Worked example: nanobody mutations against a Dj-1 family protein

The target is a Dj-1 family protein from Mesangiospermae, and the binder is a nanobody; residues are numbered sequentially along each chain as shown.

Target sequence: MASSSLRKVLVPIANGTEPMEAVISIDVLRRAGAEVTVASVEKDLCVDANWGIKLVADAFISDCNDTSFDLISLPGGMPGASTLRDCEILENLVKKQAADGKVYAAICAAPAVALGSWGLLKGLKVRV
Starting nanobody sequence: QVQLVESGGGLVRPGGSLRLSCAASGSGIFVILMGWYRQAPGKQRELVARIAIGGIKKYADSVKGRFTISRDNAKNAVYLQMNSLKPEDTAVYYCNAYILPGELDEYWGQGTQVTVSS

Folding the sequences together gives this model.
Amino acid sequence: MASSSLRKVLVPIANGTEPMEAVISIDVLRRAGAEVTVASVEKDLCVDANWGIKLVADAFISDCNDTSFDLISLPGGMPGASTLRDCEILENLVKKQAADGKVYAAICAAPAVALGSWGLLKGLKVRV
Amino acid sequence: QVQLVESGGGLVRPGGSLRLSCAASGSGIFVILMGWYRQAPGKQRELVARIAIGGIKKYADSVKGRFTISRDNAKNAVYLQMNSLKPEDTAVYYCNAYILPGELDEYWGQGTQVTVSS
Repeated sequence: MASSSLRKVLVPIANGTEPMEAVISIDVLRRAGAEVTVASVEKDLCVDANWGIKLVADAFISDCNDTSFDLISLPGGMPGASTLRDCEILENLVKKQAADGKVYAAICAAPAVALGSWGLLKGLKVRV
Repeated sequence: QVQLVESGGGLVRPGGSLRLSCAASGSGIFVILMGWYRQAPGKQRELVARIAIGGIKKYADSVKGRFTISRDNAKNAVYLQMNSLKPEDTAVYYCNAYILPGELDEYWGQGTQVTVSS
């Protein structure tokens, strides 16, 4: 049954993000009918993902402060996961997501690096 | 070769309205993020509003509830509806966009003057 509301998803990316994890998540979620915002945590919209792959975000993470998302999906990759961990705006968004009882997810290294650092692993499904 | 052309500025009394328009010119371009900045004399340029291709919007706190940003992707255009204008909104308003393909991340218009005075 189709919902009458669109699902809003945030996928943050950084230099050193794992490109397959980011792109597969974006592709699958958009095919499912979600409104996916790809947000750069860098100074530029274009990030240098791993393996020499460049990804161009839709917006900066600072553009996402005032948006409520139904899902925040954190791609893995090093050092990308560390950069996501160190992003204060993203930390605040994910902490607000948790406080609101909404969904957030992480792929590969992101659970240990970002969610662990933020104290948000308790009581959650984590996939590696 | 890529140009941002602003229009719609002018002189208006407090409480009035203006609509700014900006269009990106160029063949084979893809406009990702468009927005408006403003600069008053003696002040730093500040973000007014920005809109992503997917519709995510960001507003400066000082304009929330009064200004509305929108875009027309077919025309590569962005609009700023400015209602309930105040003297503090007086500034040069600049269109800003991130456009592919290109060697630069960021493009700027020449600016359009908005003056709000009694």

Every structure and every binding effect described here was computed from structural models; none was measured.

1. The first candidate carried L33I/L104V, one mutation in CDR1 and one in CDR3. It ranked better than the starting design in predicted affinity and became the working design. Leu33 had rested against the target's Leu45 and Phe60, and Ile33 kept both contacts. Leu104 had made no lasting contact with the target, whereas Val104 reached Leu45 and Val56. All these side chains are apolar, so the likely benefit was a little more hydrophobic contact around Leu45, though the two mutations were not tested apart.

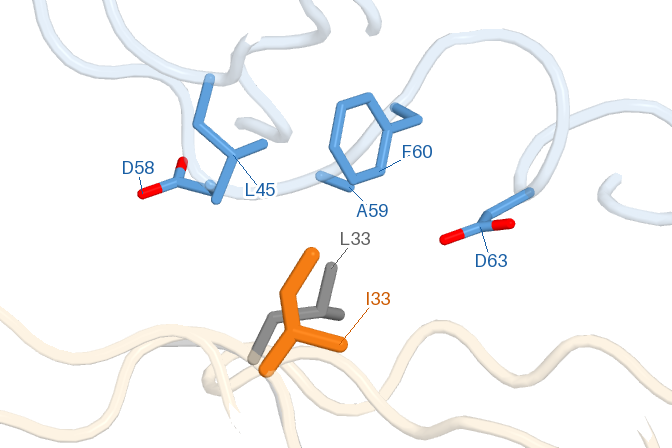
Close-up of L33I, with the old side chain in gray, the new one in orange and target residues including Leu45, Phe60 and Asp63 in blue. The close-ups each come from a single predicted structure, whose polar contacts are dashed; the text follows the consensus of the predictions, so the two can differ.

2. The second candidate combined R50K/K58H, both in CDR2. Its predicted affinity was far lower, and the working design stayed as it was. Before the change, Arg50 packed against the target's Phe60 and Asp63 and formed a salt bridge with Asp63, while Lys58 hydrogen-bonded to the backbone of Ser62 and also lay against Asp63. The model of the candidate gave no dependable placement, so its new contacts cannot be read. One plausible factor is charge: histidine is largely neutral at ordinary pH, which would weaken the attraction to Asp63. Lys50 did keep a positive charge, and the pair does not show which mutation did the harm.

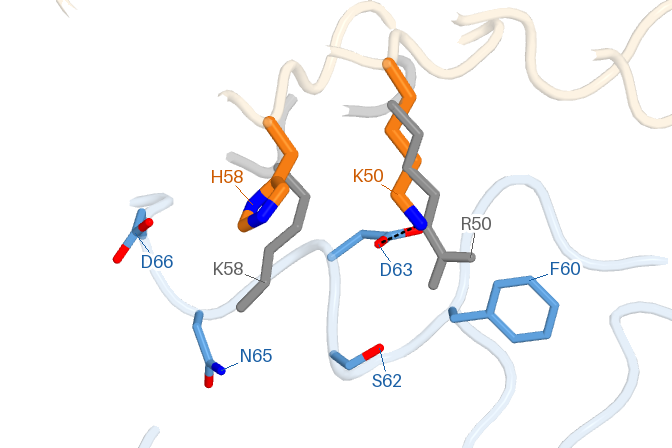
Close-up of R50K and K58H, with target residues Phe60, Ser62, Asp63, Asn65 and Asp66.

3. Next came F30R/A52N, in CDR1 and CDR2. This candidate ranked better in predicted affinity, and both mutations were carried forward. Ala52 had only grazed the target's Asp58 and Ala59. Asn52 hydrogen-bonded to Asp58, both to its backbone and to its side chain. Neither Phe30 nor Arg30 held a lasting contact, while the unchanged Ile56 gained one with the target's Cys64. The improvement probably owes something to the polar group that asparagine offers Asp58, where alanine has none, but a contribution from Arg30 cannot be excluded.

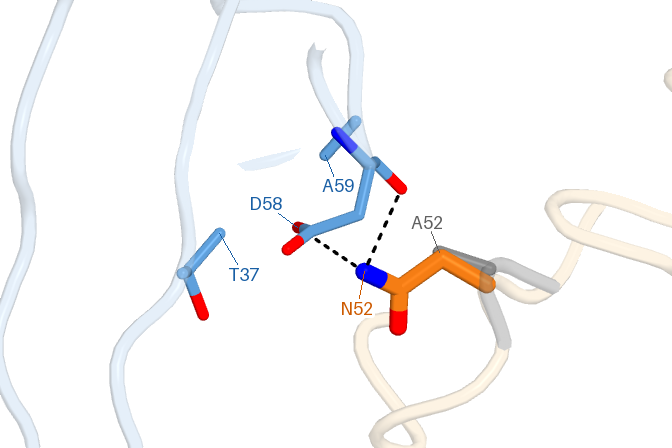
Close-up of A52N, with target residues Thr37, Asp58 and Ala59.

4. I29F/I99V altered one residue in CDR1 and one in CDR3. Predicted affinity was essentially unchanged, and the mutations were not kept. Neither isoleucine had touched the target steadily, and neither Phe29 nor Val99 began to. All four side chains are hydrophobic, and with no contact won or lost at either position, a flat result is what one would expect.

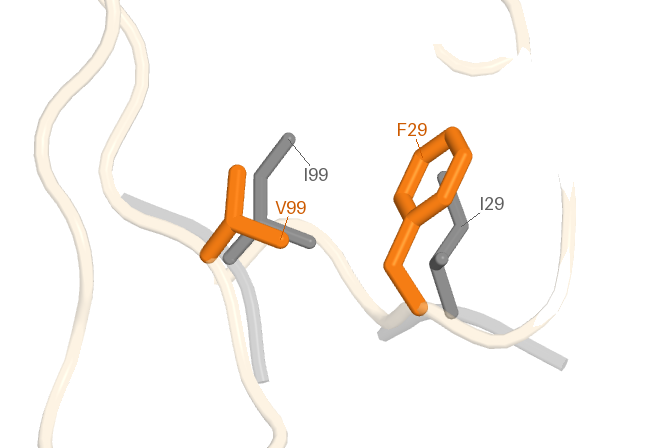
Close-up of I29F and I99V, with no target residue close enough to be drawn.

5. The candidate with I32A/K57R, in CDR1 and CDR2, ranked worse than the working design in predicted affinity and was set aside. Ile32 had packed against the target's Asp58; the smaller Ala32 made only glancing contact with Asp58 and Leu45. At position 57, lysine and arginine alike just brushed Asp63, and both are positively charged. The lost bulk at position 32 is therefore the likelier cause, although the mutations were made together.

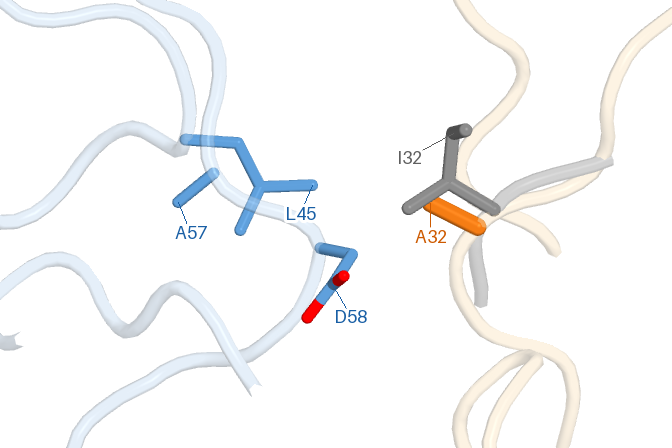
Close-up of I32A, with target residues Leu45, Ala57 and Asp58.

6. I56F/K58H placed two changes in CDR2. Predicted affinity was lower, so the working design was retained. Phe56 preserved every contact of Ile56, touching the target's Thr37, Asp63, Cys64, Thr67 and Phe69. His58 still lay against Asp63, but its hydrogen bond moved from the backbone of Ser62 to that of Asp63. Elsewhere, the binder's Ile33 gained contact with the target's Asp58, and the binder's Asp61 came close to the target's Asp66. Two negative charges brought together should repel, which may account for part of the loss; the contacts do not settle how much each mutation contributed.

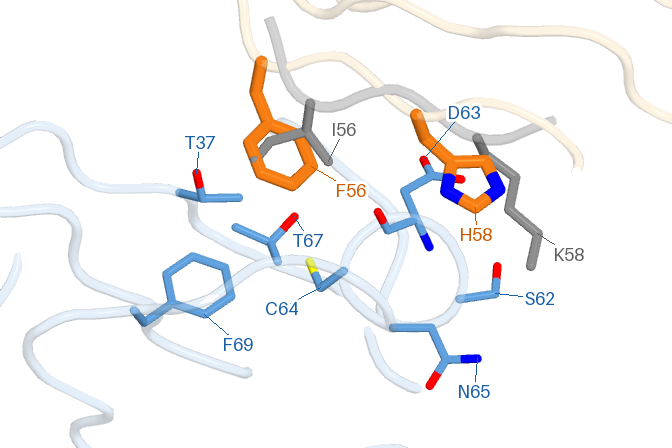
Close-up of I56F and K58H, with target residues including Thr37, Ser62, Asp63, Cys64 and Phe69.

7. With R50F/I53L, again both in CDR2, the candidate ranked far worse in predicted affinity and was dropped. Arg50 had combined packing on the target's Phe60 and Asp63 with a salt bridge to Asp63, while Ile53 had merely skimmed Asp58. No reliable binding arrangement emerged for the candidate. Phenylalanine could in principle lie against Phe60, but it has no charge with which to answer Asp63, and that is the probable weakness. I53L looks the milder change, though it was not tested alone.

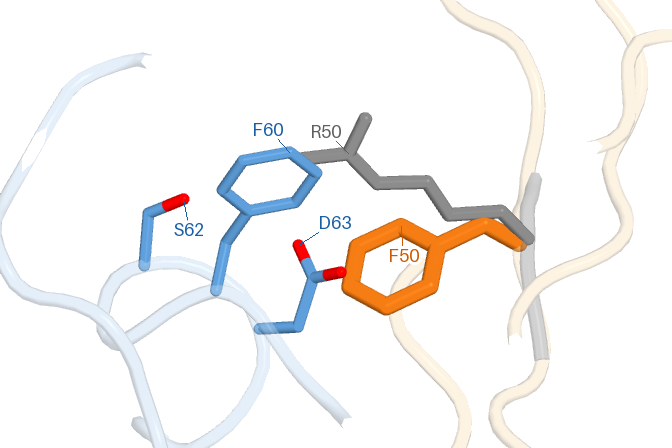
Close-up of R50F laid onto the earlier design's pose, with target residues Phe60, Ser62 and Asp63.

8. R50I/I53F changed the same two CDR2 positions. Predicted affinity was again far lower, and neither mutation was adopted. The contacts at stake were those of the previous trial: Arg50 with the target's Phe60 and Asp63, and the slight touch of Ile53 on Asp58. As before, the model could not place the candidate with confidence. Isoleucine, like phenylalanine, is uncharged and cannot replace the salt bridge to Asp63, which offers a reasonable though partial explanation, since Phe53 also added bulk nearby.

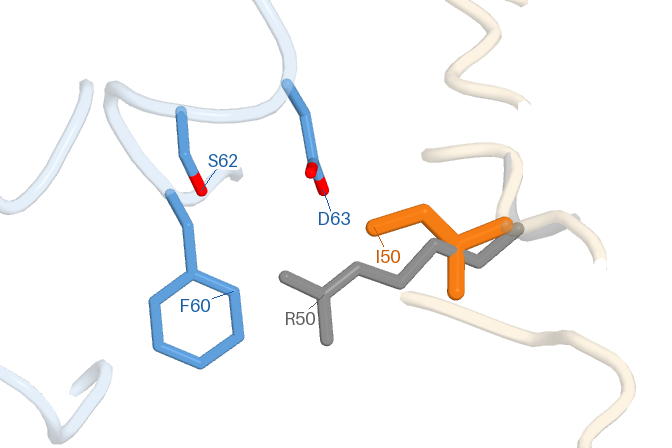
Close-up of R50I laid onto the earlier design's pose, with target residues Phe60, Ser62 and Asp63.

9. In the next candidate, I33F/I56Y, an aromatic residue replaced isoleucine in both CDR1 and CDR2. It ranked far worse in predicted affinity, leaving the working design in place. Ile33 had packed on the target's Leu45 and Phe60, and Ile56 on Thr37, Asp63, Cys64, Thr67 and Phe69. The candidate had no trustworthy pose from which to read replacements for those contacts. Both new side chains are larger than isoleucine, so crowding is a fair guess, but the model cannot assign the fault to either position.

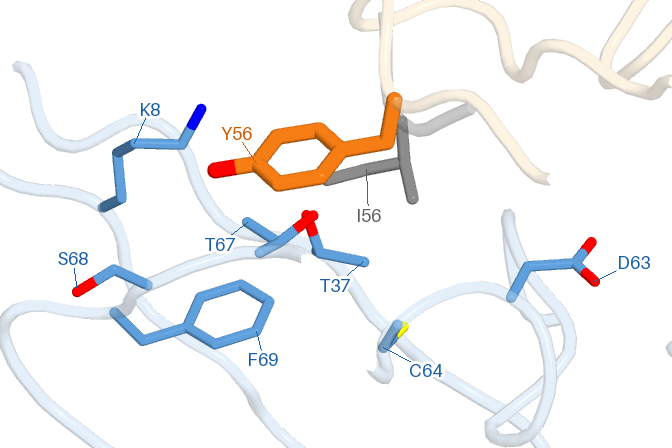
Close-up of I56Y laid onto the earlier design's pose, with target residues including Thr37, Asp63, Cys64, Thr67 and Phe69.

10. I53R/L100F joined a CDR2 mutation to one in CDR3. The candidate ranked better in predicted affinity and became the working design. Leu100 had no steady partner at this stage, while Phe100 packed against the target's Cys46 and Val56. Arg53 gave up the faint touch of Ile53 on Asp58 and found no lasting contact of its own. There were losses too: Asn52 no longer hydrogen-bonded to the side chain of Asp58, the binder's Glu103 lost its salt bridge with the target's Lys54, and Val104 left Val56. The larger hydrophobic surface of Phe100 may have outweighed these, though a share for Arg53 remains possible.

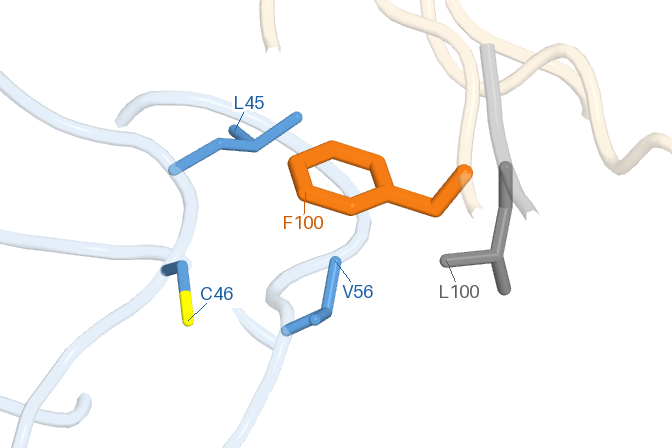
Close-up of L100F, with target residues Leu45, Cys46 and Val56.

11. R50H/Y98I altered CDR2 and CDR3 together. Predicted affinity fell by a large margin, and the working design was kept. Arg50 had been salt-bridged to the target's Asp63 and packed on Phe60, a residue that Tyr98 also covered along with Leu45. The modelled complex was too uncertain to show what His50 or Ile98 would do. Histidine carries much less positive charge than arginine, so a weaker pull on Asp63 probably mattered; the loss of the aromatic ring at position 98 is a second change that cannot be separated from it.

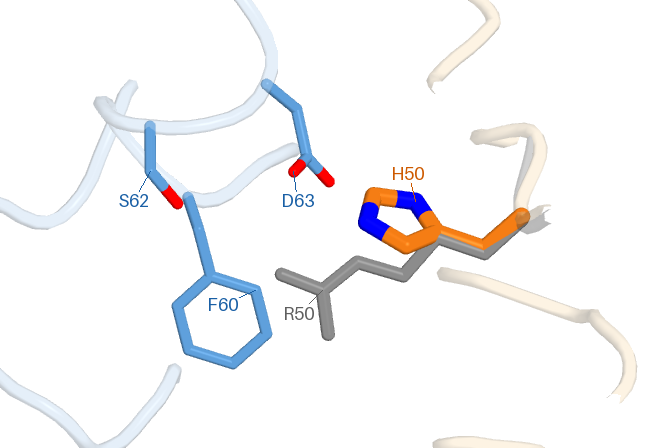
Close-up of R50H laid onto the earlier design's pose, with target residues Phe60, Ser62 and Asp63.

12. I56W/Y98R, in CDR2 and CDR3, gave a candidate that ranked far worse in predicted affinity and was not taken up. In the working design, Ile56 packed on the target's Thr37 and Asp63, and Tyr98 on Leu45 and Phe60. Once more, no well-defined complex was obtained. Arg98 would put a charge beside the hydrophobic Leu45 and Phe60, a likely mismatch, yet the much bulkier Trp56 could equally have contributed.

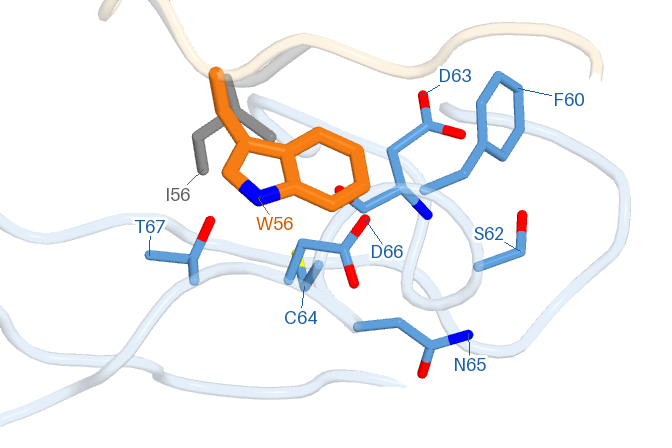
Close-up of I56W laid onto the earlier design's pose, with target residues including Asp63, Cys64, Asp66 and Thr67.

13. The candidate K58D/Y98F also paired CDR2 with CDR3. Its predicted affinity was far lower, and the design before it remained the reference. Lys58 had hydrogen-bonded to the backbone of the target's Ser62 and packed on Asp63; Tyr98 had covered Leu45 and Phe60. The model did not yield a firm pose. K58D reverses the charge facing Asp63, and repulsion between two acids is the simplest explanation. Y98F removes only a hydroxyl group and keeps the ring, but its own effect is unknown.

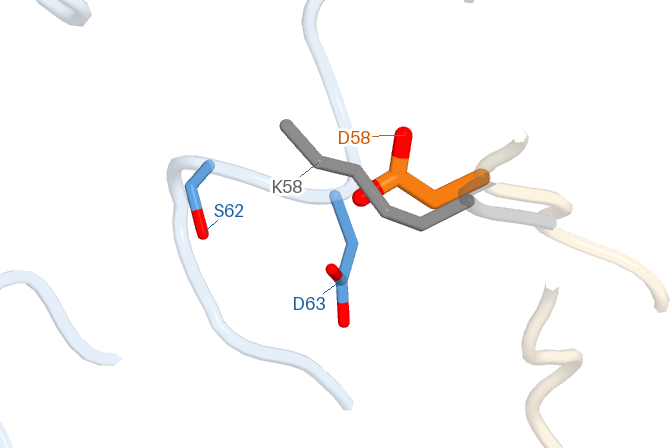
Close-up of K58D, with target residues Ser62 and Asp63.

14. N52H/K58H introduced two histidines into CDR2. The candidate ranked far worse in predicted affinity and was rejected, even though its contacts could be read. His52 kept the hydrogen bond to the backbone of the target's Asp58, packed on Ala59 and Asp63, and added a hydrogen bond to Asp63. His58 still packed on Asp63 but lost the hydrogen bond to the backbone of Ser62. The weaker positive charge at position 58 may have hurt, but the contacts gained by His52 leave the size of the drop largely unexplained.

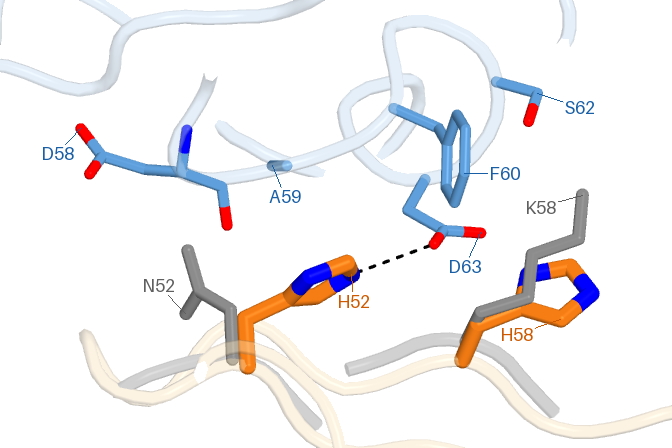
Close-up of N52H and K58H, with target residues Asp58, Ala59, Phe60, Ser62 and Asp63.

15. R30Y/I32Y put two tyrosines into CDR1. Predicted affinity was much lower, and neither mutation was retained. Arg30 had come only marginally near the target's Asp58, whereas Ile32 had packed on both Leu45 and Asp58. No convincing pose was found for the candidate. Tyrosine is larger and more polar than isoleucine, so Tyr32 may have fitted poorly beside Leu45, but the loss of Arg30's positive charge happened at the same time.

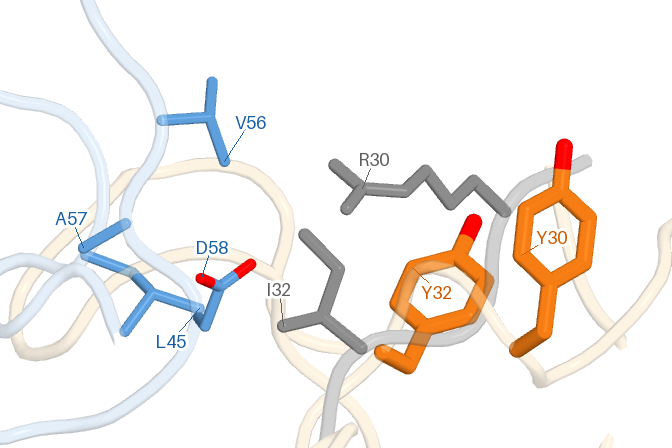
Close-up of R30Y and I32Y laid onto the earlier design's pose, with target residues Leu45, Val56, Ala57 and Asp58.

16. P101T/D105E changed two CDR3 residues. This candidate ranked better in predicted affinity, and both mutations entered the working design. Neither position touched the target steadily before or after. The new contacts arose in CDR2 instead, where Asn52 packed on the target's Ala59 and Ile56 on Thr67 and Phe69. Any benefit was therefore presumably indirect, and the contacts do not show how it came about. D105E at least preserves the negative charge.

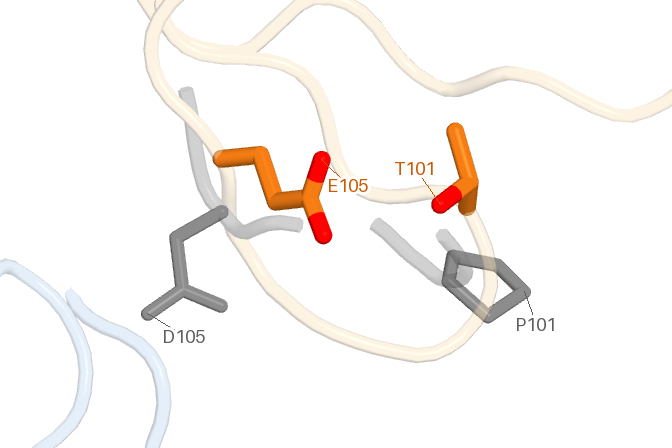
Close-up of P101T and D105E, with no target residue close enough to be drawn.

17. I32T/Y98M, in CDR1 and CDR3, ranked worse than the working design in predicted affinity and was not carried forward. Ile32 had packed on the target's Leu45 and Asp58, while Thr32 barely met Leu45. Met98 maintained the contacts of Tyr98 with Leu45 and Phe60, but the unchanged Val104 lost its hold on Leu45. Threonine is smaller and more polar than isoleucine, which probably weakened the hydrophobic contact at Leu45, although Y98M may have played a part.

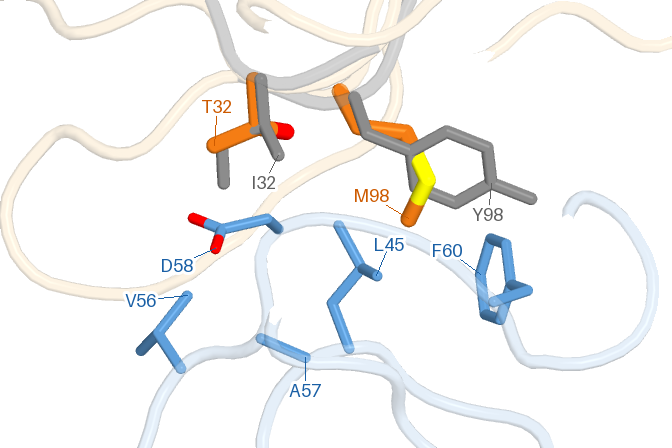
Close-up of I32T and Y98M, with target residues Leu45, Val56, Ala57, Asp58 and Phe60.

The best design overall was the one reached with P101T/D105E. Relative to the start it carries F30R/L33I/A52N/I53R/L100F/P101T/L104V/D105E, and its predicted affinity is far higher, with a confidently modelled interface.

Final nanobody sequence: QVQLVESGGGLVRPGGSLRLSCAASGSGIRVIIMGWYRQAPGKQRELVARINRGGIKKYADSVKGRFTISRDNAKNAVYLQMNSLKPEDTAVYYCNAYIFTGEVEEYWGQGTQVTVSS

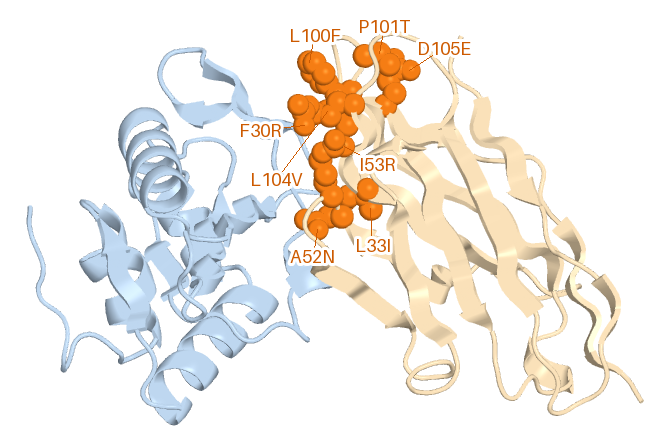
The whole final complex, with the target in pale blue, the binder in pale orange and the side chains that differ from the start as orange spheres.

What the predictions favor against this target is a hydrophobic core flanked by positive charge. Around the target's Leu45 and Phe60 they favor isoleucine at binder positions 32 and 33, tyrosine at 98 and valine at 104. Alanine, threonine and tyrosine at 32 all accompanied lower predicted affinity, as did every replacement tried for Tyr98, even methionine, which kept its contacts. Ile56 suits the mixed surface of Thr37, Asp63, Cys64, Thr67 and Phe69; candidates with phenylalanine, tyrosine or tryptophan there all ranked worse.

Near the acidic Asp63, the predictions favor arginine at 50 and lysine at 58. Lysine, phenylalanine, isoleucine and histidine at 50 each coincided with a large loss, so positive charge alone may not suffice there. Histidine at 58 never appeared in an improved candidate, nor did aspartate. Lys64, salt-bridged to the target's Asp66, was never varied, but its charge suits that site. Asn52 is favored for its hydrogen bond to the backbone of Asp58.

Some gains are harder to place. Phe100 arrived with an improvement, but its packing is not among the main contacts of the final model. Arg30, Arg53, Thr101 and Glu105 also came with improvements while making little or no direct contact. Positions 29 and 99 tolerated a hydrophobic exchange.

The changes to avoid, on these predictions, are losing positive charge opposite Asp63, placing charge against Leu45 and Phe60, shrinking Ile32, and enlarging Ile33 or Ile56 to an aromatic residue. Because mutations were always made in pairs, each of these lessons about a single position remains provisional.